# Designing a minibinder for a subtilisin inhibitor I9 domain

A loop threonine marks this site, offering hydrogen bonds through both its backbone and its side chain. It belongs to the inhibitor I9 domain of putative subtilisin-like proteinase 1 from Encephalitozoon cuniculi.

Target sequence: YIVMFDQDPSMDRASMKVLYNMNIHEAQNILRPDESIGIKMTNGFVARMSESTAERMKRHPSVKMVVKDSPV

Starting minibinder, 83 residues: SLKSLQILIVQFFKILKEYAKAKSLKEFKEYDDYYGDSLIKLHKKIKRKLKKNPEFRKKFIKKEKKVSKEVKKRYKKLKKEEQ

This is the structural model for those sequences.
């Protein structure tokens, strides 16, 4: 799954970094102990997670979208 | 899906652009410590997803080389300024 956070384009880089770190911490709390972030991105991450974890992730207020990473 | 591939490509180049925006050698190294492994994983993942589309894969590699030149220029500038 690919998880993308909400982003405010008017926010400065330092504030964006603080918000990103908070969002990553909250996302790690939603992930199960056997689920981990595999790829870090500027405003989201890629992680292997169950469908139930993905649904919980979608409900988090800072998450803009959750997309299944499927073959093209 | 094409949506997931597009997101990965956009994010790959956004990460590279962050390196190119670094204002100090310390900041550049902090970005590399955080994103270096993920950047390698993204590069491999994108290239694998493009395996059956050689024309688009060629365009991705061409853009990747261009942006990587910008990152190398930034690194050399910052290293020179530290001295």
């Amino acid at each position: 799954y690919i998880v993308m956070f909400d982003q405010d384009p008017s926010m400065d880089r330092a504030s964006m970094k603080v918000l990103y770190n908070m969002n990553i911490h909250e996302a790690q709390n939603i992930l199960r102990p056997d689920e981990s972030i595999g790829i870090k991105m500027t405003n989201g991450f890629v992680a292997r997670m169950s469908e139930s974890t993905a649904e919980r992730m979608k409900r988090h207020p800072s998450v803009k979208m959750v997309v299944k990473d499927s073959p093209v | 899906s094409l949506k997931s591939l597009q997101i990965l490509i956009v994010q790959f180049f956004k990460i590279l652009k962050e390196y190119a925006k670094a204002k100090s050698l310390k900041e550049f190294k902090e970005y590399d410590d955080y994103y270096g492994d993920s950047l390698i994983k993204l590069h491999k993942k994108i290239k694998r997803k493009l395996k059956k589309n050689p024309e688009f894969r060629k365009k991705f590699i061409k853009k990747e080389k261009k942006v990587s030149k910008e990152v190398k220029k930034r690194y050399k500038k910052l290293k020179k300024e530290e001295q």

That threonine is T42. The binder's first helix reaches it and covers the target's hydrophobic I2, M4 and V67, while the second runs along target residues G38 to T42. Every structure here, and every gain, loss or tie, is estimated by computer rather than measured. Each trial mutates the working design, the best so far, and is compared with it.

1. Does K14→L damage binding? Prediction: It doesn't; binding is about the same. On helix 1, the lysine only grazes target T42, whereas leucine rests against it. Neither this nor new packing elsewhere yields a clear benefit, so the starting sequence remains the working design.

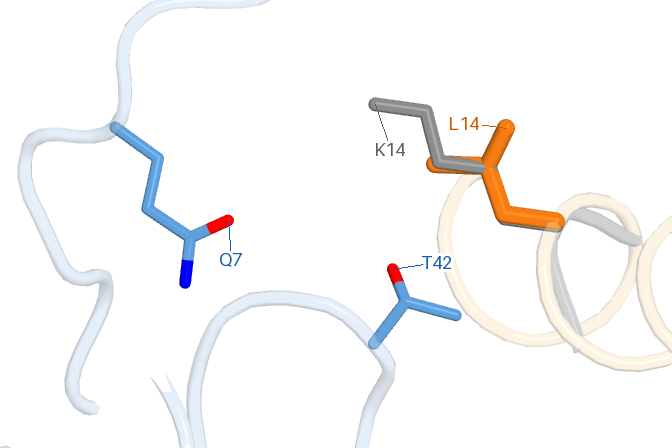
K14→L near target Q7 and T42, with the old side chain gray, the new one orange and target residues blue. The close-ups each come from a single predicted structure, whose polar contacts are dashed; the text follows the consensus of the predictions, so the two can differ.

2. Would Q6→N + Q11→D + Y31→E count as affinity maturation? Prediction: Yes, slightly. On helix 2, E31 replaces a hydrogen bond to target R13 with salt bridges to R13 and K17, a plausible match for this basic patch. On helix 1, the shorter D11 gives up target M4 but keeps the hydrogen bonds to T42, while position 6 makes no lasting contact either way. The credit cannot be divided, and all three mutations carry forward.

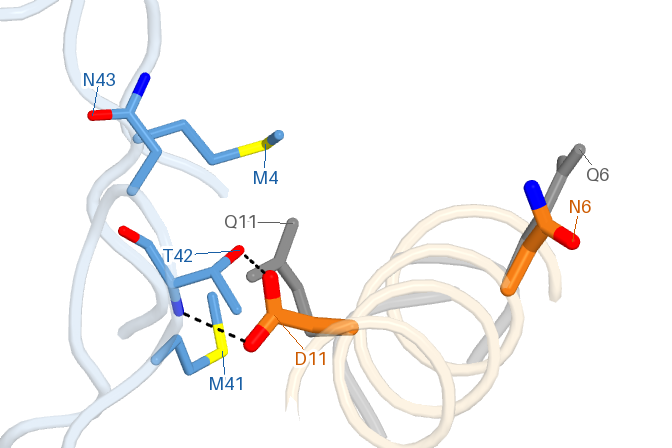
Q11→D and Q6→N, with target M4, M41, T42 and N43.

3. Would dropping S4→A + N53→H mean missing a better binder? Prediction: Yes, a slightly better one. Like the serine before it, A4 on helix 1 only brushes the target around I2 and V67. In a binder loop, H53 reaches target V72, where asparagine has no stable contact. That added packing may help, though it is not tested alone. Both mutations join the working design.

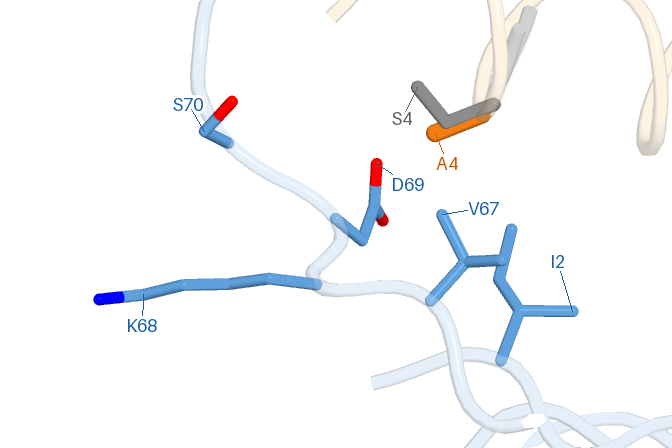
S4→A beside target I2, V67, K68, D69 and S70.

4. Up, down or flat: binding after D11→N + Y34→Q + S38→Q? Prediction: Roughly flat. Neutral N11 loses the hydrogen bonds to target T42, and Q34 on helix 2 gives up the tyrosine's contacts with target K40 and N21. Nearby, Q38 keeps the bond to the K40 backbone and adds packing against target I39. Gains may offset losses, and the working design is unchanged.

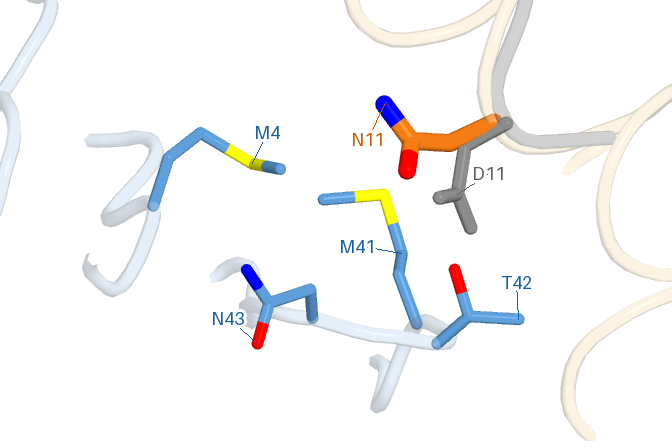
D11→N with target M4, M41, T42 and N43.

5. Does E31→Y harm binding? Prediction: It does; binding suffers. Restoring the tyrosine removes the salt bridges to target R13 and K17, and the binder settles into a different pose in which Y31 has no steady partner. This lone mutation suggests that negative charge here helps position helix 2. E31 stays.

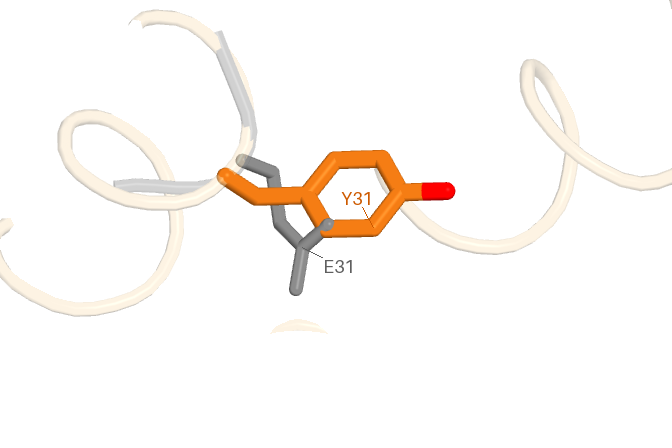
E31→Y, with the old binder laid onto the new pose and no target residue near enough to draw.

6. Is D11→E an affinity-maturing change? Prediction: No, it erodes affinity. Glutamate keeps the charge and the hydrogen bonds to target T42, and it reaches target M4. However, binder I7 loses target I2, and binder Y34 stops packing against target K40. The extra methylene may nudge the binder out of its best fit, and D11 is retained.

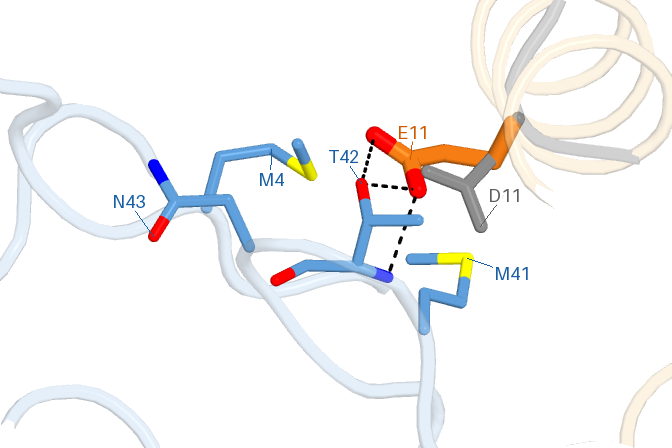
D11→E with target M4, M41, T42 and N43.

7. Would passing over S1→D + K14→N cost us a better binder? Prediction: No; binding declines. At the binder's N-terminus, S1 uses its backbone to hydrogen-bond with target S70, whereas D1 merely skims target K68. Position 14 hardly meets target T42 as either residue. The loosened terminus is a plausible cause, although the mutations are not separated. Neither is kept.

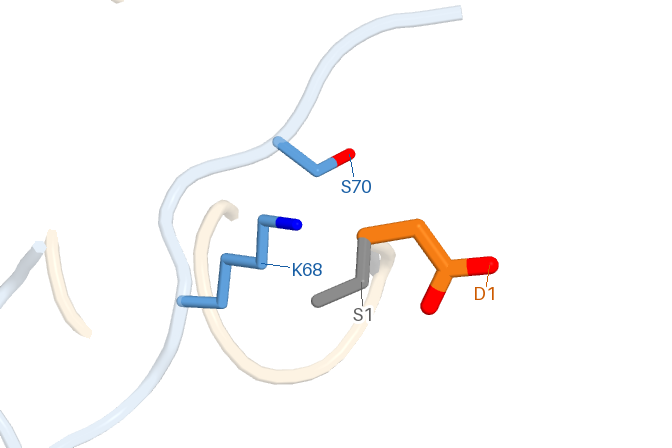
S1→D near target K68 and S70.

8. Up, down or flat after I7→V + D11→I + E18→A? Prediction: Far down. In the working design, these helix 1 residues supply packing against target I2, M4 and V67, hydrogen bonds to T42 and a salt bridge to R13, respectively. The mutations trim the first side chain and strip the polar groups from the others. No reliable bound structure emerges, so new contacts cannot explain the loss. The set is discarded.

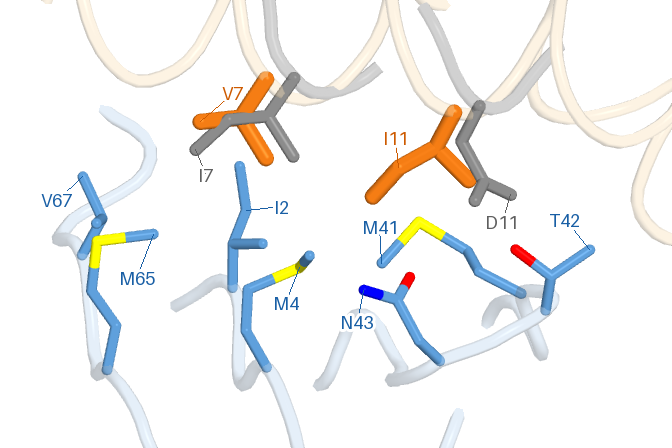
D11→I and I7→V, with target I2, M4, M41, T42 and V67 among the residues drawn.

9. Does L42→V weaken binding? Prediction: It probably does. Leucine on helix 2 lies against target I39, while valine makes only glancing contact with that strand. Valine is shorter and less suited to a helix, and either property could matter. The working design keeps L42.

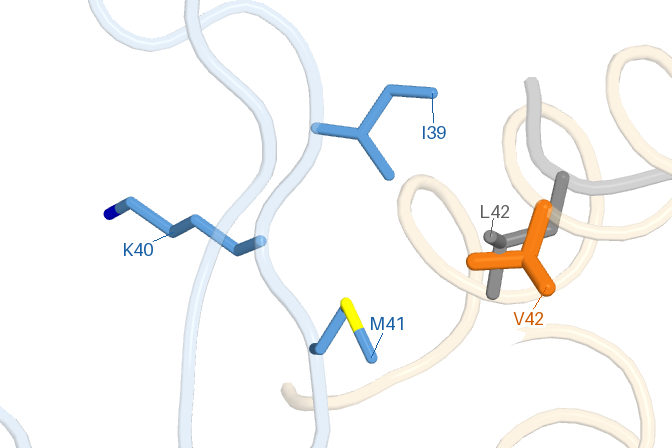
L42→V beside target I39, K40 and M41.

10. Would S1→Q + K41→L mature affinity? Prediction: No, affinity falls. Q1 trades the hydrogen bonds with target S70 for one to the backbone of P71. On helix 2, L41 still touches target I39 but lacks the amine to bond with the G38 backbone. Either loss could be responsible, and both mutations are left behind.

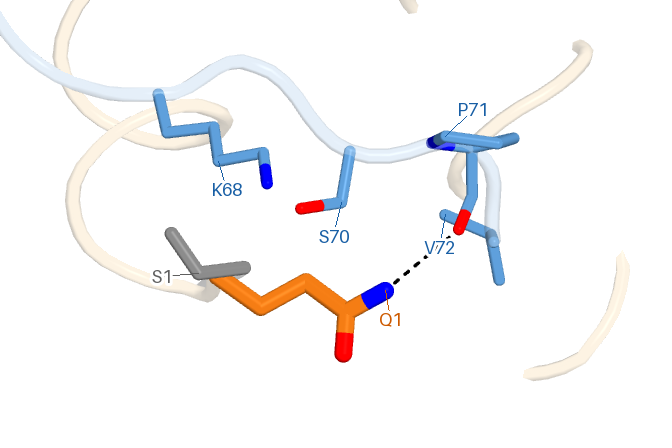
S1→Q with target K68, S70, P71 and V72.

11. Would leaving out E18→Y mean missing a better binder? Prediction: Yes, it binds better. The glutamate on helix 1 forms a salt bridge with target R13, while tyrosine lies against both R13 and T42. An aromatic ring suits arginine's long, flat-ended side chain, and the surface it covers may be worth more here than the charge pair. Y18 enters the working design.

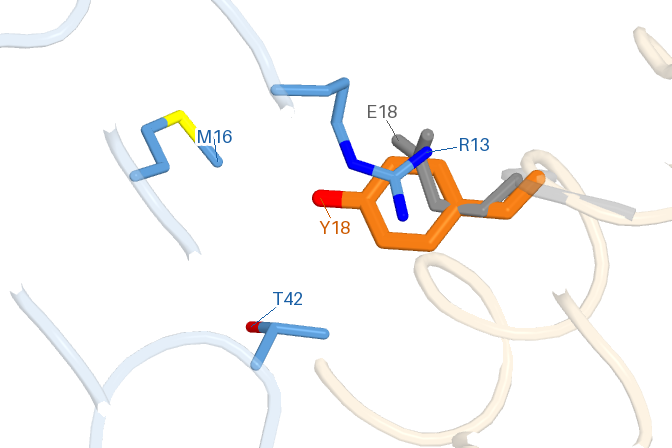
E18→Y with target R13, M16 and T42.

12. Binding after L2→F: up, down or flat? Prediction: Slightly up. Both side chains meet target V72 from the start of helix 1. With phenylalanine, binder S1 adds a backbone hydrogen bond to target P71, and helix 2 picks up polar contacts with target K17 and N21. The larger ring may seat the terminus more snugly. F2 carries forward.

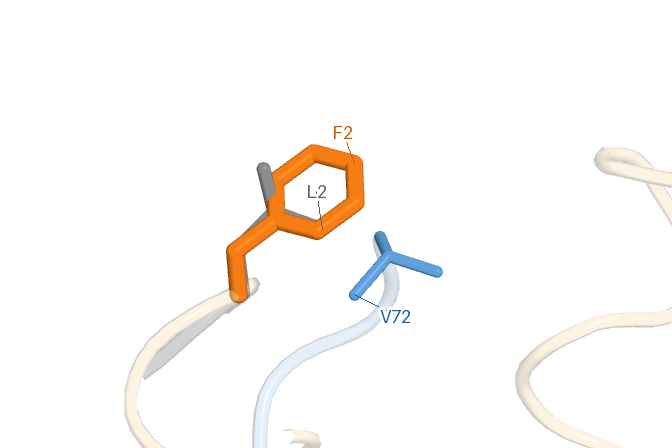
L2→F beside target V72.

13. Does A4→W + D11→T damage binding? Prediction: It does, severely. Bulky W4 presses against target M65 and V67, and binder S1 loses its hydrogen bonds to target S70 and P71. T11 still touches target M41 but no longer bonds to T42. Crowding near the terminus and the loss at T42 may both contribute. The working design stands.

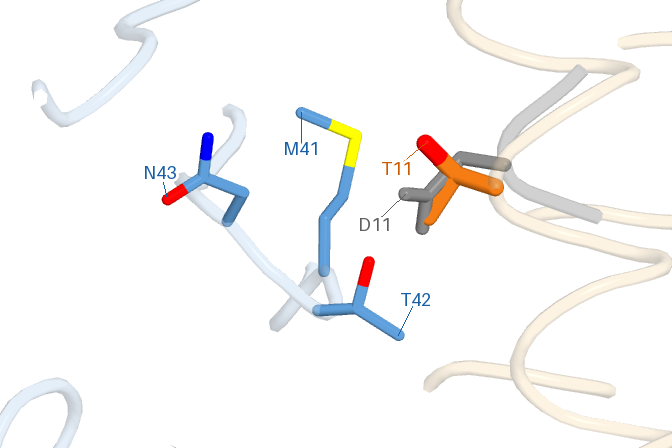
D11→T with target M41, T42 and N43.

14. Would Y34→D + V67→L be considered affinity-maturing? Prediction: Yes, affinity improves. On helix 2, D34 exchanges the tyrosine's contacts with target K17, N21 and K40 for a salt bridge to K17, while binder E31 now pairs only with R13. The binder's own position 67, on helix 3, has no steady target contact before or after. The new charge pair is the more visible explanation, but it is not isolated. Both mutations are kept.

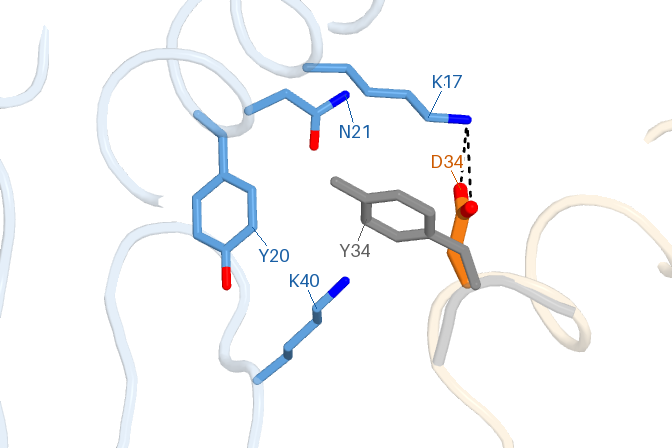
Y34→D with target K17, Y20, N21 and K40.

The best design overall carries L2→F + S4→A + Q6→N + Q11→D + E18→Y + Y31→E + Y34→D + N53→H + V67→L. It is predicted to bind far better than the start, with a confidently modelled interface.

Final sequence: SFKALNILIVDFFKILKYYAKAKSLKEFKEEDDDYGDSLIKLHKKIKRKLKKHPEFRKKFIKKEKKLSKEVKKRYKKLKKEEQ

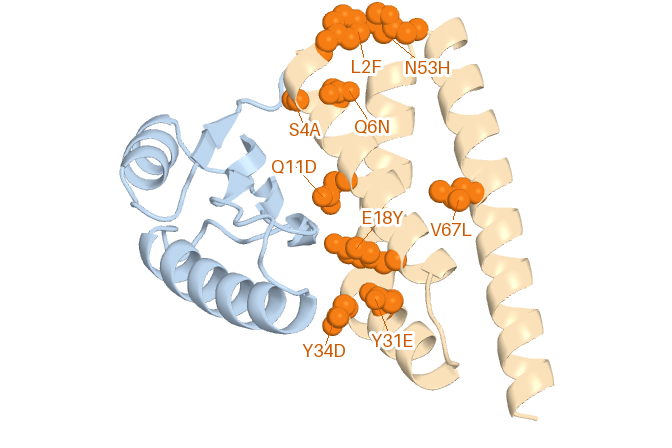
The final complex, with the target pale blue, the binder pale orange and side chains that differ from the start as orange spheres.

What does this target want? At T42, the predictions favor a short hydrogen-bonding side chain at binder position 11, with aspartate ahead of glutamate and asparagine tolerated in one combination. Facing the target's basic R13 and K17, they favor an acid at binder position 31, probably another at 34, and tyrosine at 18. Target V72 suits a ring at binder position 2 and perhaps at 53. The best model also keeps hydrophobic I7 and L42 against the target's strands, with binder S1 and K41 bonded to its backbone.

The predictions argue against lengthening D11, returning position 31 to tyrosine and, less surely, shortening L42. Replacing S1, adding bulk at 4 or placing a β-branched residue at 11 also looks risky, although each is seen only alongside other mutations.